Interviewer: Which surface of the target, a bacterial MoaD family protein, does this antibody Fv cover?

Designer: A largely hydrophobic patch of strands, a short helix and the neighbouring loops. All structures and outcomes here are computed, not measured.

Interviewer: The target sequence is: MDMKVKFFAYIRDYTNSREIEFGYCKTVRELLQRLCKKYGQKFKDRVFKGEELSGEVLILVNGRDIVHLNHLNTTLNEDDEICIFPVIAGG

The starting Fv, numbered sequentially along each chain, is: VH: QVQLVQSGAEVKKPGSSVKVSCKASGYTPTVYQISWVRQAPGQGLEYLGYIVPEVDIANYNDKFKGRVTITADKSTSTAYMELSSLRSEDTAVYYCARTDLSYYYLGTVVWGQGTMVTVSS VL: DVVMTQSPLSLPVTLGQPASISCRSSQSLVGARGDTFLYWFQQRPGQSPRRLIYKASNRFSGVPDRFSGSGSGTDFTLKISRVEAEDVGVYYCMQSLHLPYTFGQGTKLEIK

Is heavy S102P predicted to bind worse than this template?

Designer: No, better, and it becomes the template. Serine's backbone hydrogen bond with target I88 gives way to proline packing on target V87. The pose shifts: heavy Y103 leaves the target's tail for its H68, heavy Y50 bonds to target G63's backbone, and heavy L101 meets target L58. Proline may stiffen the loop in a useful shape.

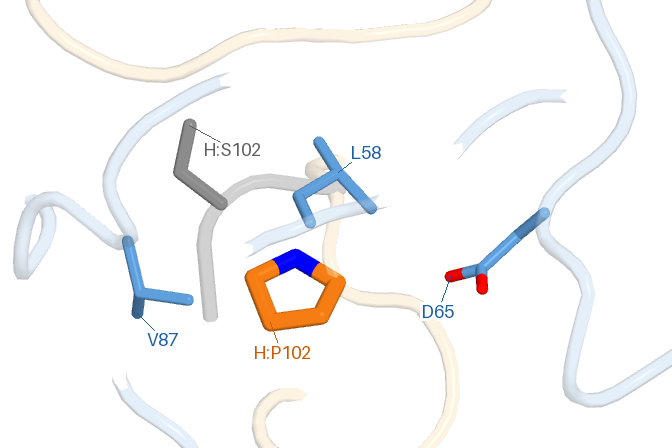
Heavy S102P near target L58, D65 and V87, with the old side chain gray, the new orange and target residues blue. Only one of the repeated predictions is pictured each time, with dashes for its possible hydrogen bonds; the discussion ignores those that don't recur across predictions.

Interviewer: What is the expected outcome of heavy Y103R?

Designer: Probably diminished binding. This CDR-H3 tyrosine rests on target H68 and bonds through its backbone to target D65. Arginine gives up both and takes over target V87 from heavy P102.

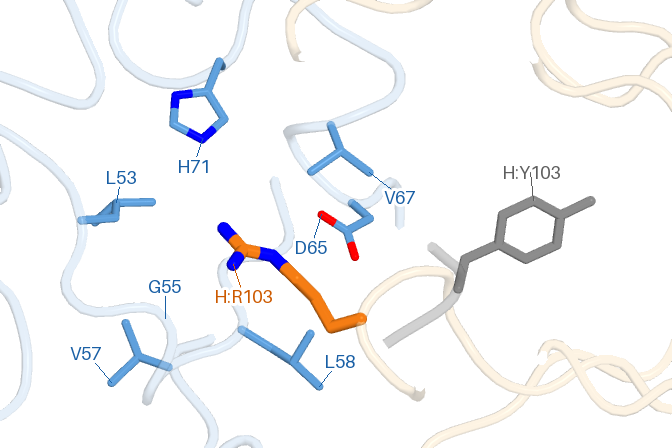
Heavy Y103R near target L58, D65 and V67.

Interviewer: Would heavy Y103R + light R33L mature affinity?

Designer: No, predicted affinity stays flat, so the template stands. Arginine now bonds to the target's H71 and V57 backbone. The CDR-L1 leucine loses a salt bridge with target E52 and a bond to H71, but lies against the target's V67 and H71. Since arginine alone does worse, leucine seems to compensate.

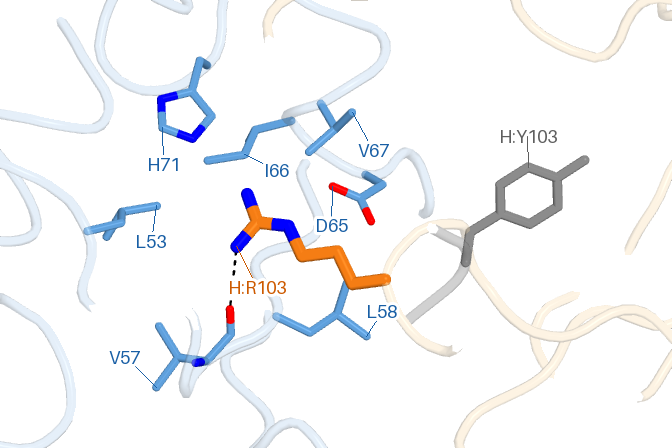
Heavy Y103R near target V57, L58 and H71.

Interviewer: True or false: light F37L changes binding very little.

Designer: False; predicted binding deteriorates. The CDR-L1 phenylalanine leans on target H68, which leucine hardly reaches, so the ring's size probably matters. Light R33 also loses its polar links to target E52 and H71.

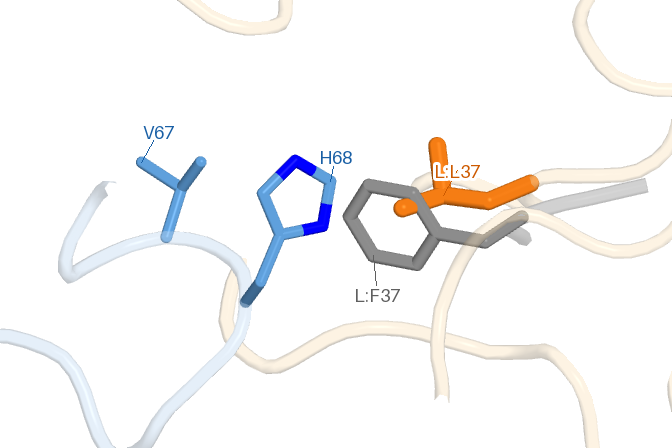
Light F37L beside target V67 and H68.

Interviewer: Should I expect heavy T30D + heavy Y103R to boost binding?

Designer: No, expect a steep decline. Either residue at heavy 30 only grazes target I88, while arginine again abandons target D65 and H68. The pose shifts, and heavy Y50, L101 and P102 lose their earlier partners. Aspartate may add to the damage, but its own contacts don't show how.

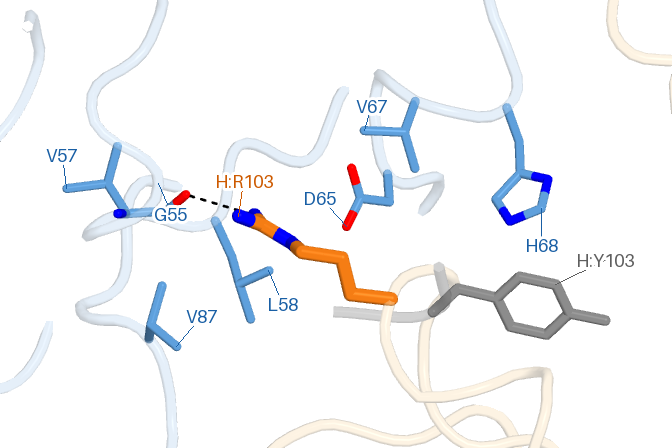
Heavy Y103R near target V57, L58 and H68.

Interviewer: Is the heavy Y105H design worse than the template?

Designer: No, they're predicted to be comparable. Neither ring keeps a steady contact with the target, and the tyrosine stays.

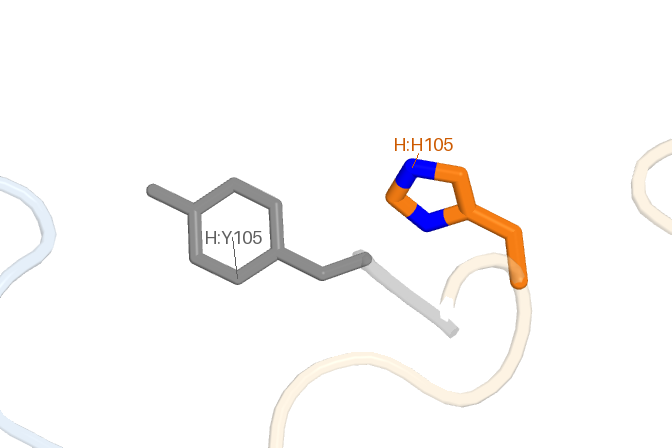
Heavy Y105H, with no target residue close enough to draw.

Interviewer: What outcome is expected for heavy Y103H?

Designer: Probably unchanged binding, so it isn't kept. Histidine lets go of target D65 and H68 at no apparent cost, so losing those contacts cannot alone explain arginine's result. Its charge or length may matter.

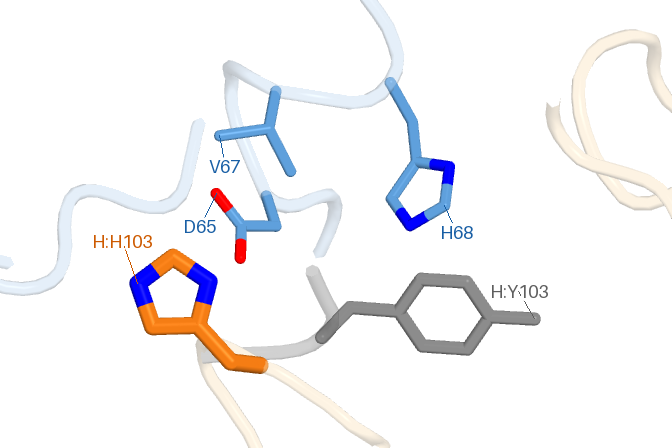
Heavy Y103H near target D65, V67 and H68.

Interviewer: Would heavy L106G + light L97Q count as affinity-maturing?

Designer: Yes, predicted affinity rises greatly, making this the template. In CDR-L3, glutamine keeps leucine's backbone bond to target R64 and its packing on target H68, and adds a hydrogen bond to that histidine. Light A32 gains a backbone bond with target V67, although light R33 loses its salt bridge and light S96 its bond to target H68. An amide plausibly suits the polar ring, but the glycine, without steady target contact, could reshape CDR-H3. Neither swap can take sole credit.

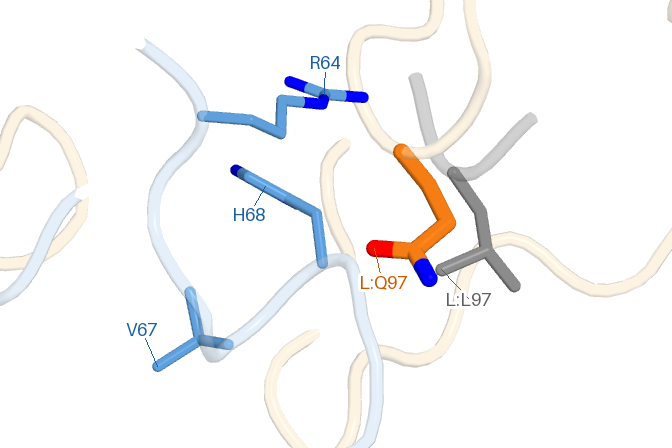
Light L97Q beside target R64, V67 and H68.

Interviewer: True or false: heavy Y104N + light Q97F makes little difference.

Designer: False; modelled binding weakens. Phenylalanine still covers target H68 but cannot hydrogen-bond to it, and asparagine only brushes target V67, where the tyrosine packs. Light A32 also loses its hold on that valine. Either swap could be responsible.

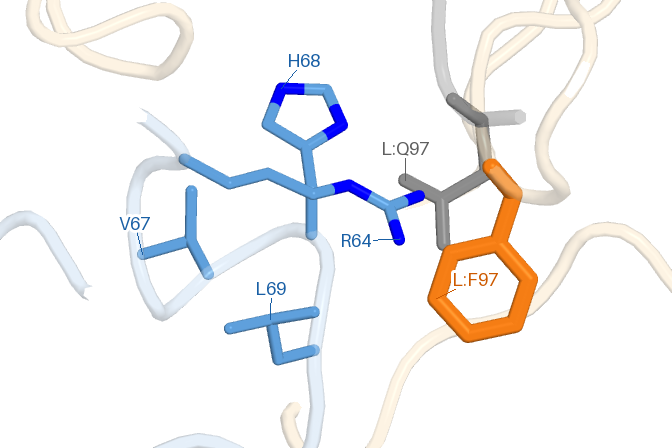
Light Q97F near target R64, H68 and L69.

Interviewer: Should I expect a boost from light S96D?

Designer: No, expect no change, and serine stays. The bond to target R64 comes from the backbone, which either residue supplies. Light R33 regains its salt bridge with target E52, without evident benefit.

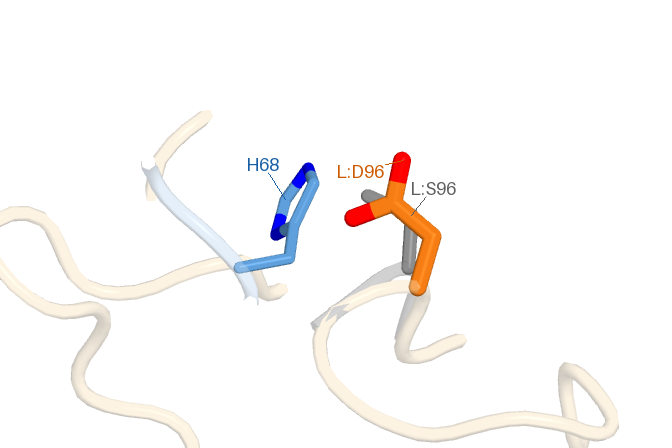
Light S96D near target H68.

Interviewer: Does heavy V55A bind worse than the template?

Designer: No, it's predicted to bind better, and it is carried forward. The CDR-H2 valine sits against target F8, C83 and F85. Alanine gives that up, but its backbone bonds to target K6, and heavy V52 reaches target L60. The smaller side chain probably lets the loop settle differently on the strands.

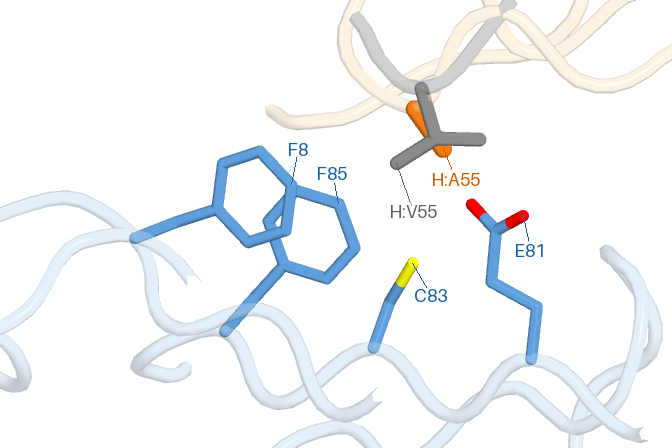
Heavy V55A near target F8, C83 and F85.

Interviewer: What is expected of heavy Y50N + heavy N59P?

Designer: Probably weaker binding. Heavy Y50 and N59 hydrogen-bond to the backbone of target G63 and N62 respectively, and both bonds vanish. Asparagine is presumably too short, and proline has no donor, but their shares of the loss can't be separated.

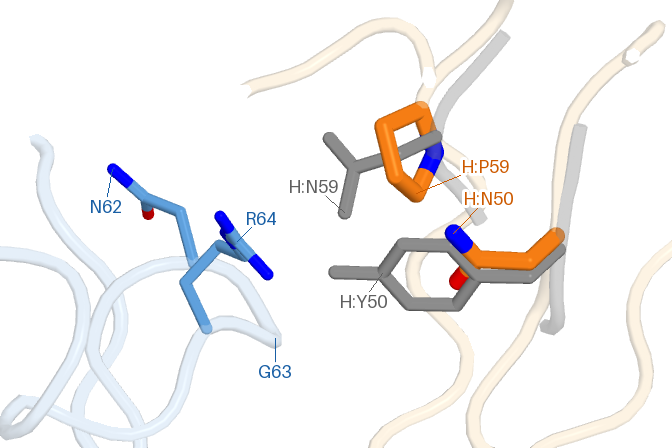
Heavy Y50N + heavy N59P near target N62, G63 and R64.

Interviewer: Is heavy L101M an affinity-maturing swap?

Designer: No, computed affinity stays level, so leucine remains. Both side chains touch target L58, and methionine extends to target L60. Either seems adequate for this hydrophobic patch.

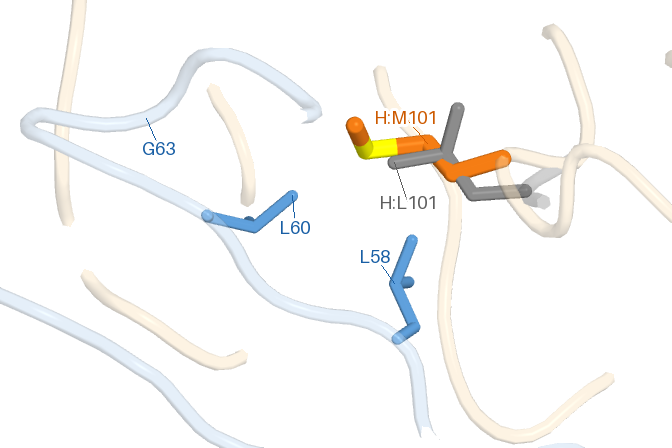
Heavy L101M beside target L58, L60 and G63.

Interviewer: True or false: heavy P102N hardly alters binding.

Designer: True, as predicted, and proline stays. Asparagine trades packing on target V87 for a bond to target P86's backbone and contact with target I88. Proline's rigidity is apparently not the only way to hold this tail.

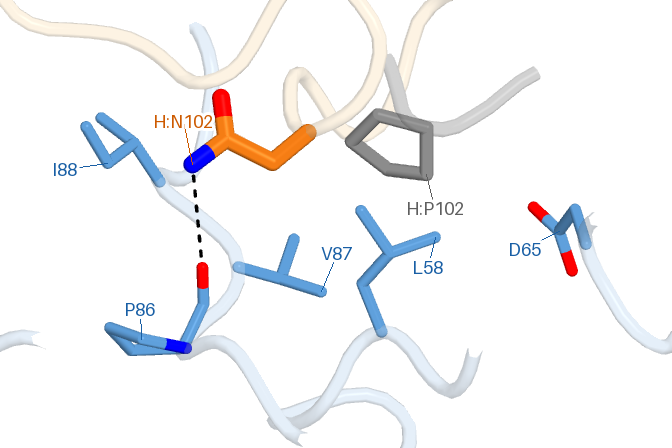
Heavy P102N near target P86, V87 and I88.

Interviewer: Is light Y101A likely to boost binding?

Designer: No, expect no change, and the template stands. The CDR-L3 tyrosine only skims target R64, so removing its ring probably costs little, even though light R33 slips off target V67.

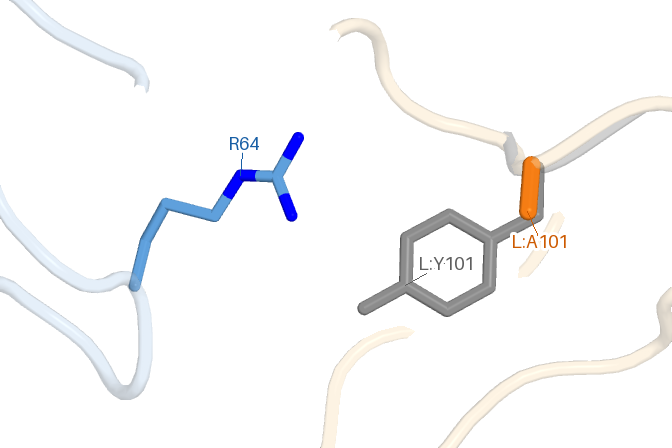
Light Y101A near target R64.

Interviewer: Is heavy T30V worse than the template?

Designer: No, their predicted binding is comparable. Threonine in CDR-H1 scarcely reaches target I88, and valine makes no lasting contact, suggesting a peripheral position.

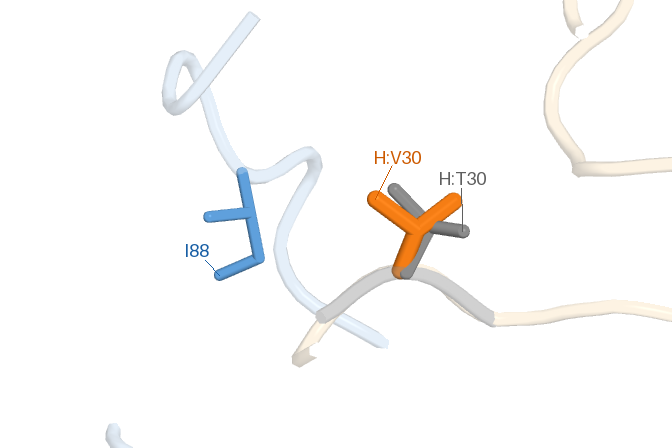
Heavy T30V near target I88.

Interviewer: Which design is best overall?

Designer: The one with heavy V55A + heavy S102P + heavy L106G + light L97Q. It is predicted to bind far better than the start, with a confidently modelled interface.

Its sequence is: VH: QVQLVQSGAEVKKPGSSVKVSCKASGYTPTVYQISWVRQAPGQGLEYLGYIVPEADIANYNDKFKGRVTITADKSTSTAYMELSSLRSEDTAVYYCARTDLPYYYGGTVVWGQGTMVTVSS VL: DVVMTQSPLSLPVTLGQPASISCRSSQSLVGARGDTFLYWFQQRPGQSPRRLIYKASNRFSGVPDRFSGSGSGTDFTLKISRVEAEDVGVYYCMQSQHLPYTFGQGTKLEIK

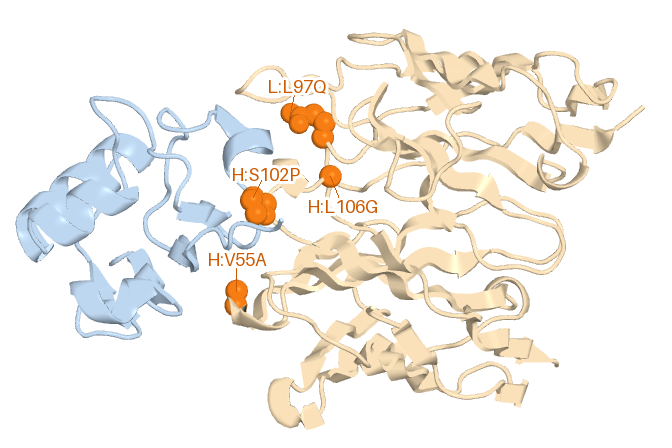
The final complex, target pale blue and binder pale orange, with side chains that differ from the start as orange spheres.

Interviewer: What does this target want from a binder?

Designer: On the strands, the predictions favor nonpolar packing: heavy V31 and L101 on target L58, and heavy V52 on target L60. Heavy E54 lies across target F8 and F85, beside a small heavy A55 whose backbone reaches target K6.

At the target's N62 and G63, they favor the hydrogen-bond donors heavy N59 and Y50, while light-chain backbone holds target R64. Around target H68, they favor an aromatic light F37 and a polar light Q97, the latter introduced alongside heavy G106. At the target's tail, proline or asparagine serves at heavy 102.

They disfavor arginine at heavy 103 without light L33, leucine at light 37, and the paired swaps that strip hydrogen bonds from the target's H68 or its N62 and G63 backbone.